# Mutating a Small Helical Binder, One Candidate at a Time

The surface in question is a patch of helices and loops on a target protein, dinitrogenase iron-molybdenum cofactor from Candidatus Bathyarchaeota archaeon (possibly one domain of the full protein). The binder is a 65-residue miniprotein. Everything below is computed, not measured: a model predicted each complex, and its scoring of the interface decided how each mutation was judged. Whether any of these designs really binds is unknown.

Target sequence: MGKKSLKIAVATVGNRGLEDEASPYFGKTKTFTIVTVTNGEIKDVKILQNPAATYEQGAGPVAVQLLAKEGVNLAVGGEIGPGASTLLDQHKIRHITAKPHTKVSEIVKKLLKEGIAST

Starting binder sequence: SDAEDLKKKFLKAYKAYLDAMIGDATEDDKDEAKAALIEITGEDPDKNFDKVLDKFFKLYKKLLS

Structure prediction before any mutation:
């Protein structure tokens, strides 16, 4: 049995974990909710406070760098700029959008059903 | 290629500077990254961070054309 682990970061509005909601913002979101999935099952939920939420400049790039240091494989959030996009590509972190205010649990469930690992 | 060499050099310095913005770098590491970004782009990230990336893209695009 091989261990297939995927870390999914969802840009979120609060600190409610799987019951939290997707933010309309990526770089200036209040938190990132990091969901670790192993063998198709949720194994861990971690909430990161985003220091970039109050930045005047560079929020997108800083947010991506934070997620890269956490070992994130897939980022889910709102619109991203060219700096964030460039760093996501460089770190091989895939990015998808989600409708704002969708529950984290629903986002993760949908991603698992749709085979997000089929790249 | 000259464009890929520029991109590698820039991204190394840019990521090192971002680590400093997060509080994850020594002062020496930040100073080194800042100096490299200024050398590559002519822009000081402490003074106008967003312009650093804008300048890199202009340089990179020019090398690709």
């Amino acid at each position: 049995m091989g261990k297939k682990s995927l870390k999914i970061a969802v840009a979120t509005v609060g600190n409610r974990g799987l019951e939290d909601e997707a933010s309309p913002y990526f770089g200036k979101t209040k938190t990132f909710t990091i969901v670790t999935v192993t063998n198709g099952e949720i194994k861990d939920v971690k909430i990161l406070q985003n220091p970039a939420a109050t930045y005047e400049q560079g929020a997108g790039p800083v947010a991506v760098q934070l997620l890269a240091k956490e070992g994130v494989n897939l980022a889910v959030g709102g619109e991203i700029g060219p700096g964030a996009s460039t760093l996501l590509d460089q770190h091989k972190i895939r990015h998808i959008t989600a409708k704002p205010h969708t529950k984290v649990s629903e986002i993760v469930k949908k991603l698992l059903k749709e085979g997000i690992a089929s790249t | 290629s000259d464009a890929e060499d520029l991109k590698k050099k820039f991204l190394k310095a840019y990521k090192a500077y971002l680590d400093a913005m997060i509080g994850d770098a020594t002062e020496d590491d930040k100073d080194e990254a800042k100096a490299a970004l200024i050398e590559i782009t002519g822009e000081d990230p402490d003074k106008n961070f967003d312009k650093v990336l804008d300048k890199f893209f202009k340089l990179y695009k020019k090398l690709l054309s």

The middle of the patch was greasy, with the target's Pro61, Val62, Leu66 and Leu87. Around it lay polar groups: the target's Gln57, Gln65 and Gln90, and the positively charged Lys69. The binder covered this patch with two helices. Its helix 1 supplied Leu11, Tyr14, Lys15, Leu18, Asp19, Met21 and Ile22, with Asp24 in the loop just after. Its helix 3 supplied Phe49, Asp50, Leu53 and Phe57, near the target's Gln57, Gly58, Pro82 and Gly83.

Each candidate below changed one or more binder residues in the parent, meaning the best design so far. A candidate predicted to bind better became the new parent; otherwise the parent stayed.

1. The first candidate carried D24L. The binder's Asp24, in the loop after helix 1, lay against the target's Lys69 and formed a salt bridge with it. Predicted affinity class for D24L: compromised. The new leucine still touched Lys69, but the salt bridge was gone. A likely reason is that an uncharged side chain gives up the attraction to a positive lysine. The parent stayed as it was.

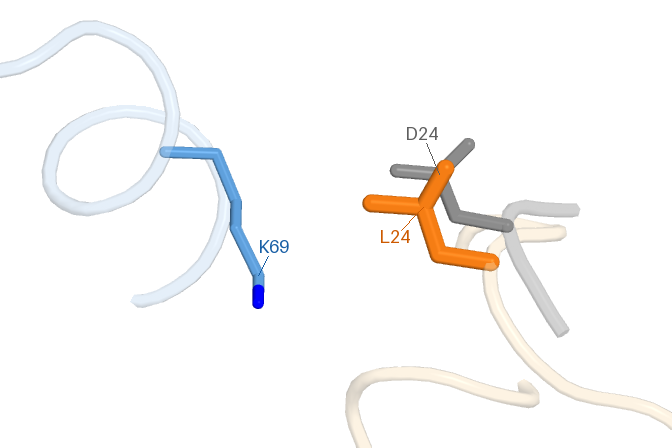
Close-up of D24L beside the target's Lys69, with the old side chain in gray, the new one in orange and the target in blue. The close-ups each come from a single predicted structure, whose polar contacts are dashed; only those that persist from model to model count as bonds in the text.

2. The next candidate combined Y14F, D24L and L53E. In the parent, the binder's Tyr14 on helix 1 contacted the target's Pro61 and Leu87, Asp24 held its salt bridge to Lys69, and Leu53 on helix 3 rested on Gly83. With these three mutations, the binder was predicted to bind more tightly. Phe14 kept both of its contacts, Leu24 touched Lys69 without the salt bridge, and Glu53 made only slight contact with the target's Pro61, Gly83 and Ala84. Elsewhere, Leu11 reached Thr86, Lys15 reached Gln65, Ile22 lost its contact with Val62, and Asp50 exchanged a hydrogen bond to the backbone of Gly58 for one to Gln57. Losing tyrosine's polar hydroxyl may suit the greasy Pro61 and Leu87, but the three mutations came together and none can take the credit. This candidate became the parent.

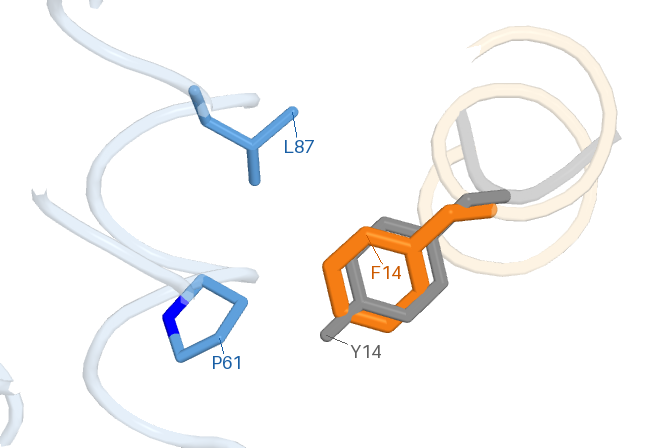
Close-up of Y14F with the target's Pro61 and Leu87.

3. Here the mutation was D29E, on the binder's helix 2. Asp29 had no steady contact with the target. My read on D29E, from the prediction: probably a gain in affinity. Glu29 did not touch the target either, so the contacts do not explain the result. The mutation kept the negative charge and lengthened the side chain, and any benefit must have been indirect. The candidate became the new parent.

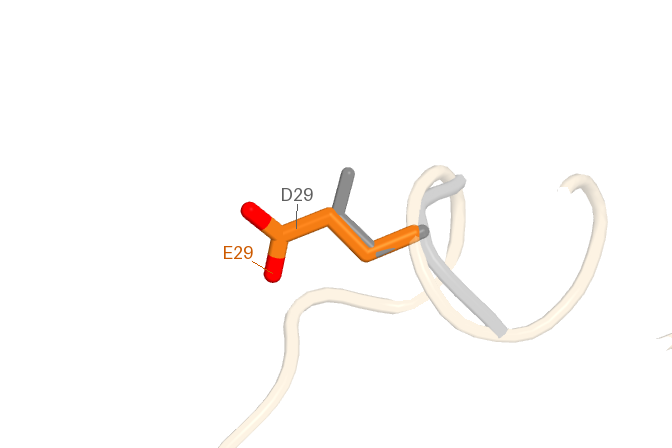
Close-up of D29E, where no target residue is close enough to be drawn.

4. This candidate carried L18A. The binder's Leu18, on helix 1, sat against the target's Pro61, Val62 and Gln65. After L18A, the binder was predicted to bind far more loosely. The model could not place the complex with confidence, so there are no new contacts to read. Alanine is much smaller, and it probably left the greasy surface at Pro61 and Val62 poorly covered. The parent was kept.

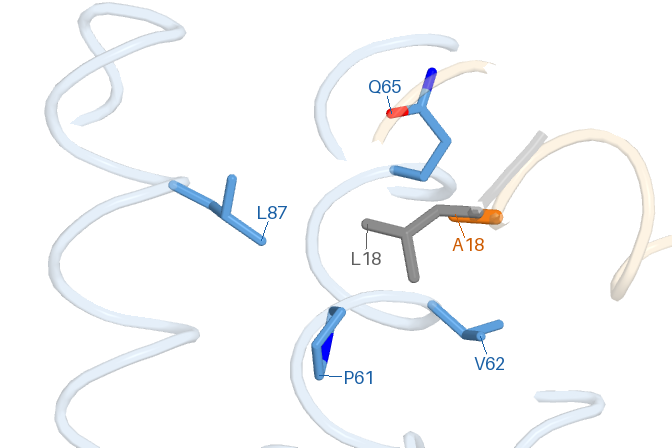
Close-up of L18A with the target's Pro61, Val62, Gln65 and Leu87.

5. N48S came next, in the loop just before helix 3. The binder's Asn48 made a hydrogen bond to the target's Gln57. Here's what N48S did to this binder, as predicted: it left affinity about the same. Ser48 made only light contact with Gln57, and the hydrogen bond was no longer seen. Serine is shorter than asparagine, which may explain the lost bond; its loss apparently cost little. With no gain, the parent did not change.

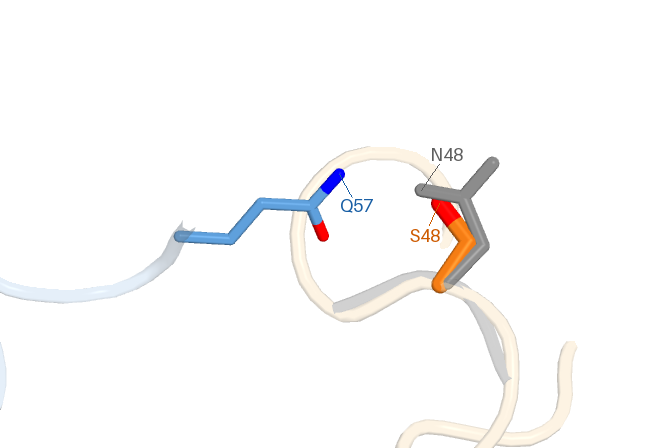
Close-up of N48S with the target's Gln57.

6. K15P and E53I were tried together. The binder's Lys15, on helix 1, lay along the target's Gln65, Leu87 and Gln90 and hydrogen-bonded to Gln90; Glu53 was in slight contact with Pro61, Gly83 and Ala84. Predicted affinity class for K15P with E53I: severely compromised. No trustworthy arrangement of the complex emerged, so the new contacts are unknown. Proline fits poorly inside a helix and lacks lysine's long charged chain, which may be part of the trouble, though E53I cannot be ruled out. The parent remained.

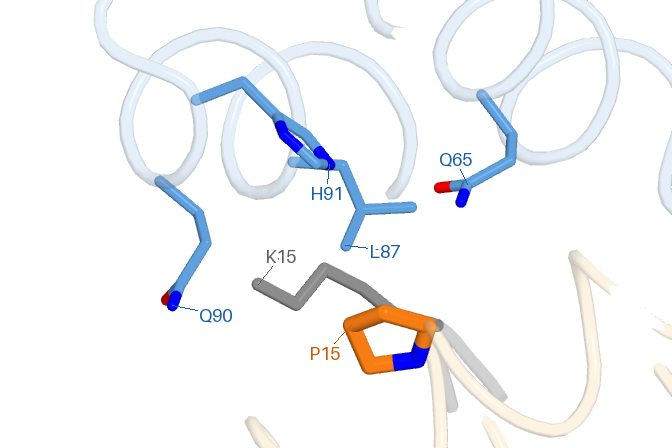
Close-up of K15P with the target's Gln65, Leu87, Gln90 and His91.

7. This candidate paired L11Y with D50E. The binder's Leu11, on helix 1, touched the target's Thr86 and Gln90. Asp50, on helix 3, met Gln57 through contact, a side-chain hydrogen bond and a backbone hydrogen bond. With L11Y and D50E, the binder was predicted to bind less tightly. Tyr11 gained contact with Leu87, but Phe14 lost its own contact there, and Lys15 lost both its contact and its hydrogen bond to Gln90. Glu50 kept the backbone bond but not the side-chain one. Phe57 picked up Thr86. The bulkier tyrosine may have crowded its neighbors, but the two mutations were not separated. The parent stayed.

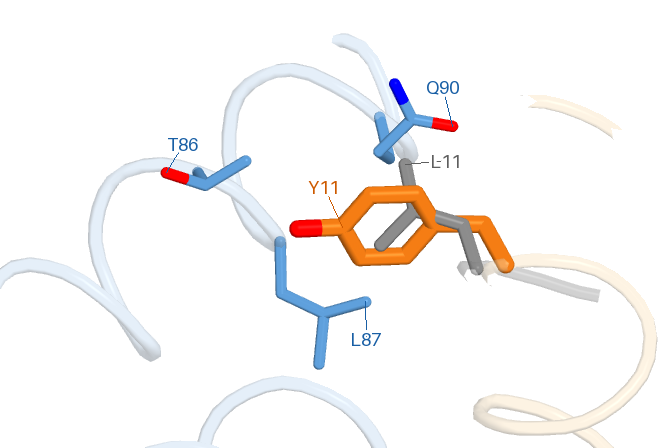
Close-up of L11Y with the target's Thr86, Leu87 and Gln90.

8. D19E and E53Q were the next pair. The binder's Asp19, on helix 1, hydrogen-bonded to the target's Gln65 and formed a salt bridge with Lys69, while Glu53 lightly met Pro61, Gly83 and Ala84. My read on D19E with E53Q, from the prediction: probably a large loss in affinity. The model gave no reliable placement, so no new contacts can be described. Glutamate keeps the charge of aspartate but is longer, which may not suit this spot; E53Q, which removed a charge, could equally be involved. The parent was unchanged.

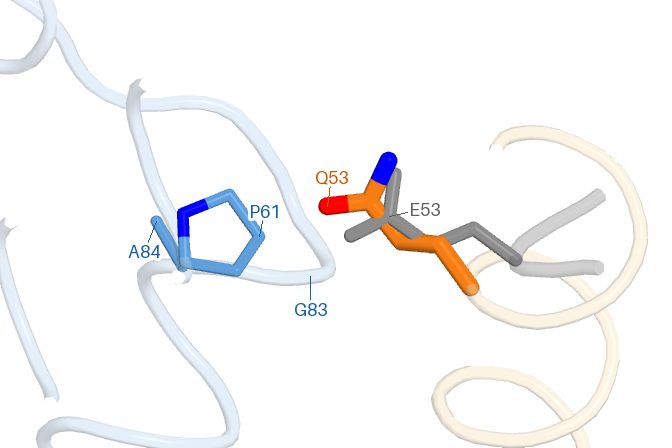
Close-up of E53Q with the target's Pro61, Gly83 and Ala84.

9. Three mutations arrived together: D19L, I22M and F57L. Asp19 held Gln65 and Lys69 as before. The binder's Ile22, near the end of helix 1, made light contact with the target's Pro51, Tyr55, Val62 and Leu66. Phe57, on helix 3, lay against Pro82 and Gly83. After these mutations, the binder was predicted to bind far more loosely. Again the complex could not be placed with confidence. D19L removed the negative charge facing Lys69, a plausible cost, but nothing here divides the blame among the three. The parent was retained.

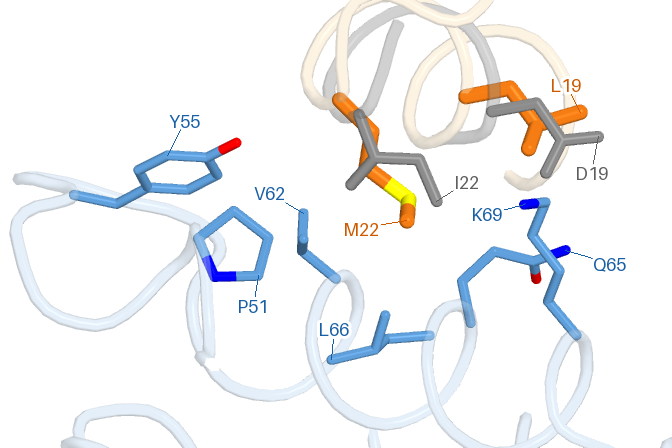
Close-up of I22M and D19L with the target's Pro51, Tyr55, Val62, Gln65, Leu66 and Lys69.

10. F14Y and E53S were combined here. The binder's Phe14 contacted the target's Pro61 and Leu87, and Glu53 had its slight contacts with Pro61, Gly83 and Ala84. Here's what F14Y with E53S did to this binder, as predicted: it lowered affinity. Tyr14 touched the same two residues, Ser53 had no steady contact, and Asp50 gained a hydrogen bond to the backbone of Gly58. The hydroxyl restored by tyrosine may be unwelcome against a greasy surface, but the smaller serine may matter too. The parent held.

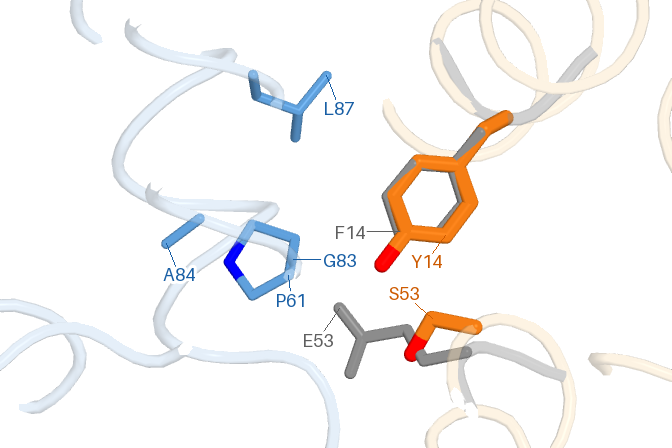
Close-up of F14Y and E53S with the target's Pro61, Gly83, Ala84 and Leu87.

11. This candidate had a single mutation, L18Y. The binder's Leu18 was still set against the target's Pro61, Val62 and Gln65. Predicted affinity class for L18Y: severely compromised. The model settled on no dependable complex. Tyrosine is larger than leucine and carries a polar hydroxyl, so it probably did not fit the space leucine had filled. The parent stayed in place.

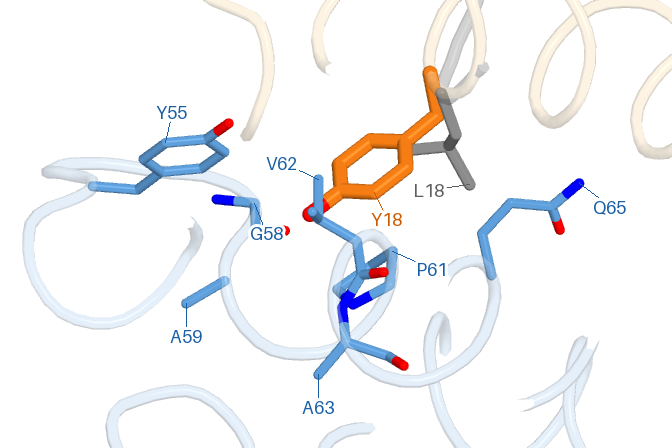
L18Y laid onto the earlier design's pose, near target residues including Pro61, Val62 and Gln65.

12. F14Y, K15D and F57D were made together. Phe14 contacted the target's Pro61 and Leu87; Lys15 lay along Gln65, Leu87 and Gln90, with a hydrogen bond to Gln90; Phe57 covered Pro82 and Gly83. With these mutations, the binder was predicted to bind much less tightly. Tyr14 met Pro61 and Leu87 only weakly, Asp15 hydrogen-bonded to Gln65 but lost Leu87 and Gln90, and Asp57 had no steady contact. Leu11 lost Thr86, and Asn48 lost its bond to Gln57. In return, Ile22 gained Val62 and Leu66, and the backbone of Lys47 bonded to Gln57. A small charged aspartate probably cannot replace the broad aromatic face of Phe57, though the mutations were not isolated. The parent carried on.

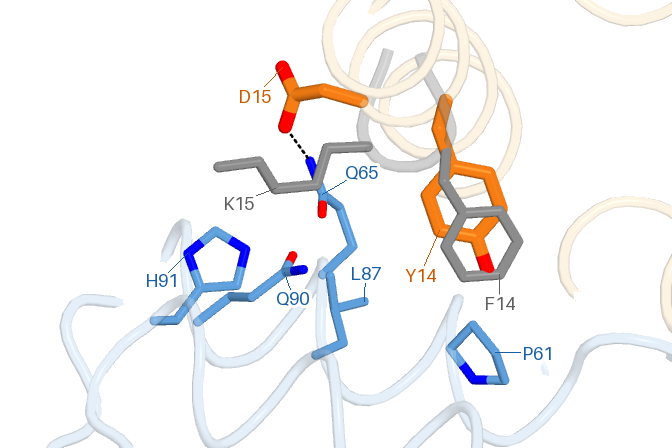
Close-up of K15D and F14Y with the target's Pro61, Gln65, Leu87, Gln90 and His91.

13. L24Q and F49Y were next. The binder's Leu24 lay against the target's Lys69. Phe49, at the start of helix 3, contacted Gln57, Gly58 and Pro61, and its backbone hydrogen-bonded to Gln57. My read on L24Q with F49Y, from the prediction: probably a large loss in affinity. No confident complex was available to show new contacts. Tyrosine adds a polar hydroxyl to a ring that had been resting partly on Pro61, which may have been poorly tolerated, but L24Q may share the blame. The parent was not replaced.

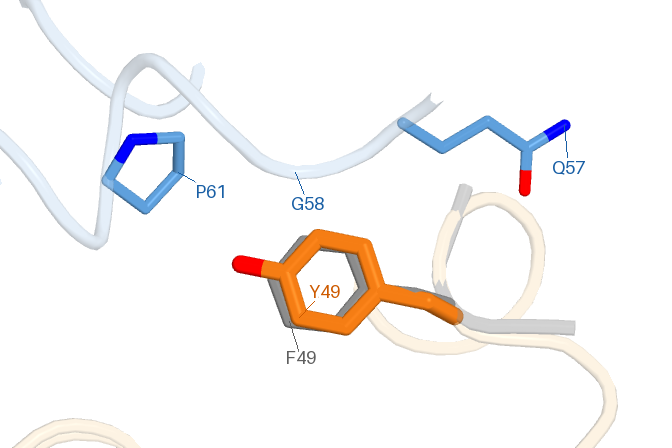
Close-up of F49Y with the target's Gln57, Gly58 and Pro61.

14. This candidate joined M21F to N48D. The binder's Met21, on helix 1, touched the target's Tyr55 and Val62, and its backbone hydrogen-bonded to Tyr55. Asn48 hydrogen-bonded to Gln57. After M21F and N48D, the binder was predicted to bind more tightly. Phe21 kept contact with Tyr55 and Val62 but lost the backbone bond, and Asp48 kept the bond to Gln57. Ile22 gained contacts with Leu66 and Lys69 and a backbone hydrogen bond to Lys69, while Asp19 lost its salt bridge there. An aromatic ring probably suits Tyr55 and Val62, but the share owed to each mutation is unknown. This candidate became the parent.

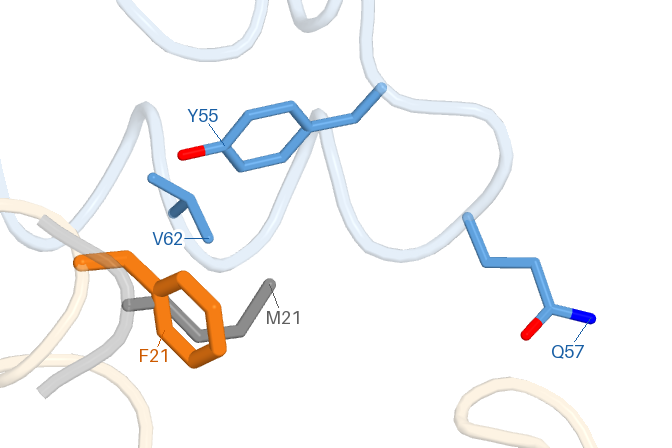
Close-up of M21F with the target's Tyr55, Gln57 and Val62.

15. K15Y and L18M were paired. In this parent the binder's Lys15 contacted the target's Gln65, Leu87 and Gln90, and Leu18 covered Pro61, Val62 and Gln65. Here's what K15Y with L18M did to this binder, as predicted: it lowered affinity sharply. The complex could not be placed reliably. Tyrosine lacks lysine's positive charge and flexible chain, a possible cause, while methionine is a milder change from leucine; the pair leaves the matter open. The parent stood.

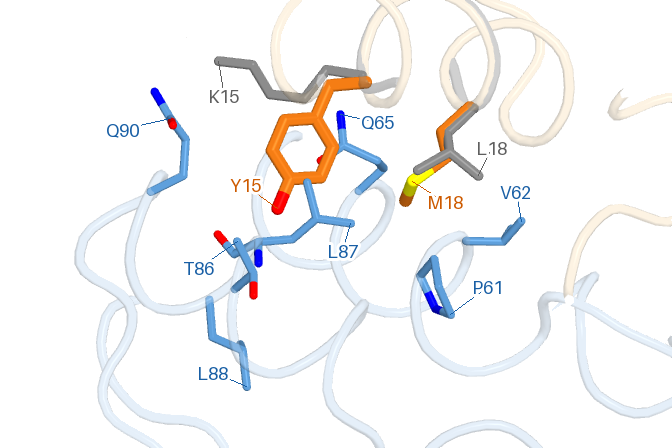
K15Y and L18M laid onto the earlier design's pose, near target residues including Pro61, Val62, Gln65, Leu87 and Gln90.

16. L18K was tested alone. Leu18 still sat on the target's Pro61, Val62 and Gln65. Predicted affinity class for L18K: severely compromised. The model offered no pose worth reading for contacts. Lysine brings a positive charge to a largely greasy spot, which probably carries a heavy cost. The parent went forward unchanged.

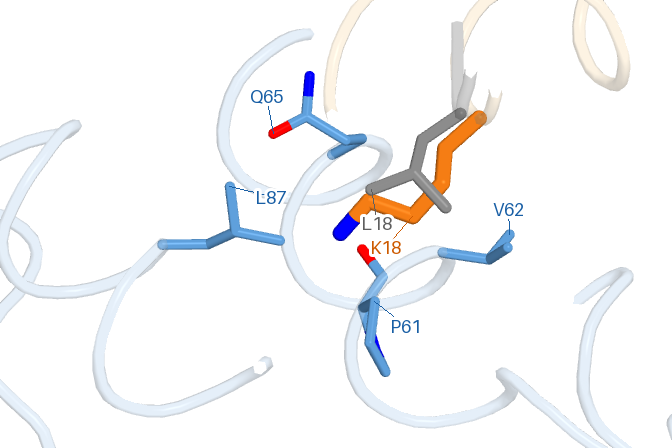
L18K laid onto the earlier design's pose, near the target's Pro61, Val62, Gln65 and Leu87.

17. D50V was also a lone mutation. The binder's Asp50, on helix 3, contacted the target's Gln57 and hydrogen-bonded to it. With D50V, the binder was predicted to bind much less tightly. The resulting complex was too uncertain to interpret. Valine's side chain cannot hydrogen-bond, so the polar Gln57 probably lost a partner. The parent was kept again.

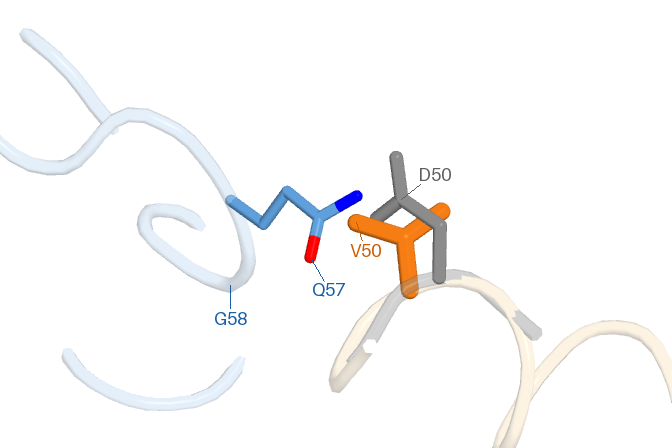
D50V laid onto the earlier design's pose, near the target's Gln57 and Gly58.

18. D48R and F57K were made together. The binder's Asp48 hydrogen-bonded to the target's Gln57, and Phe57 covered Pro82 and Gly83. My read on D48R with F57K, from the prediction: probably a large loss in affinity. New contacts could not be assigned with any confidence. F57K exchanged an aromatic ring for a charged chain beside Pro82, a likely cost, but D48R also reversed a charge. The parent remained in use.

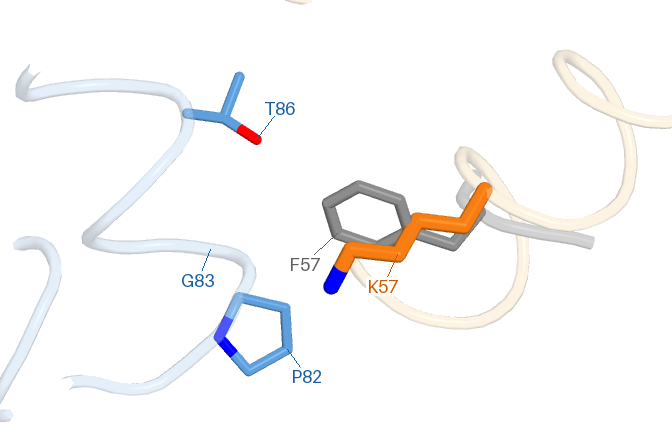
Close-up of F57K with the target's Pro82, Gly83 and Thr86.

19. K15M and E53L were combined. Lys15 lay along the target's Gln65, Leu87 and Gln90, and Glu53 lightly met Pro61, Gly83 and Ala84. After K15M and E53L, the binder was predicted to bind far more loosely. Met15 kept Gln65 and met His91, but lost Leu87 and Gln90. Leu53 contacted Pro61 and Gly83 more firmly. Asp19 regained its salt bridge with Lys69, the backbone of Phe21 bonded to Tyr55, and Phe56 touched Thr86. Against that, Phe14 lost Pro61 and Leu87, and Leu11 lost Thr86. The loss of Phe14's greasy contacts may have mattered most, but the mixed changes do not fully explain so large a drop. The parent was retained.

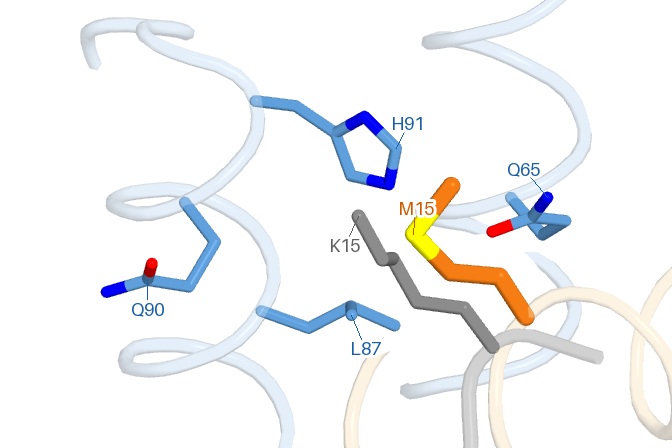
Close-up of K15M with the target's Gln65, Leu87, Gln90 and His91.

The best design overall was therefore candidate 14, which carried Y14F, M21F, D24L, D29E, N48D and L53E relative to the start. It was predicted to bind far better than the starting binder, with a confidently modelled interface.

Final binder sequence: SDAEDLKKKFLKAFKAYLDAFIGLATEDEKDEAKAALIEITGEDPDKDFDKVEDKFFKLYKKLLS

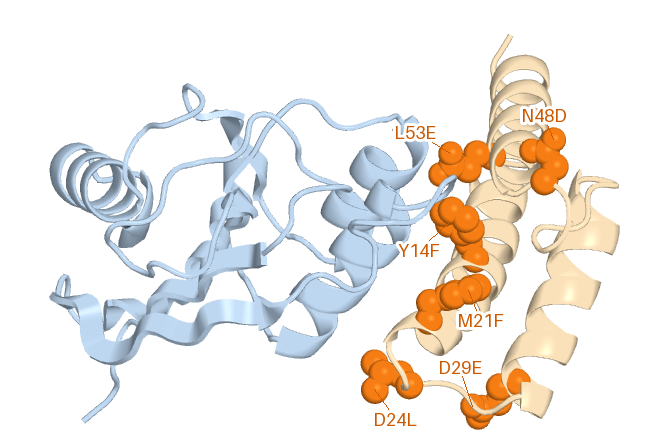
The whole final complex, with the target in pale blue, the binder in pale orange and the side chains that differ from the start as orange spheres.

What does this target want from a binder? The clearest signal came from binder position 18, facing the target's Pro61, Val62 and Gln65. The predictions favored leucine there; alanine, tyrosine and lysine each failed badly alone, so too small, too bulky and charged are all best avoided. Position 50, facing Gln57, favored aspartate. Valine alone was strongly disfavored, and glutamate appeared only in a weaker pair.

Other lessons are less certain because mutations came together. At position 14, against Pro61 and Leu87, phenylalanine looked preferable to tyrosine. Phenylalanine also seemed suitable at 21, near Tyr55 and Val62, at 49, near Gln57 and Pro61, and at 57, over Pro82 and Gly83. Every candidate that replaced Phe57 did much worse, but always with other mutations present. Likewise, lysine at 15 and aspartate at 19 are best left alone: each candidate that changed them fell sharply, never with that change isolated.

Some positions call for caution. Leucine at 24 was unfavorable alone in the starting design, yet it was part of the best one, so its value may depend on its neighbors. At 53, glutamate came with a gain and its replacements with losses, always in combination. At 48, serine changed little, while aspartate came with a gain it shared with M21F. Glutamate at 29 helped without touching the target, a reminder that contacts do not tell the whole story.

Overall, the predictions favored greasy and aromatic side chains over the target's Pro61, Val62, Leu87 and Pro82, with a hydrogen-bonding side chain kept near Gln57. They disfavored putting charge into the greasy center.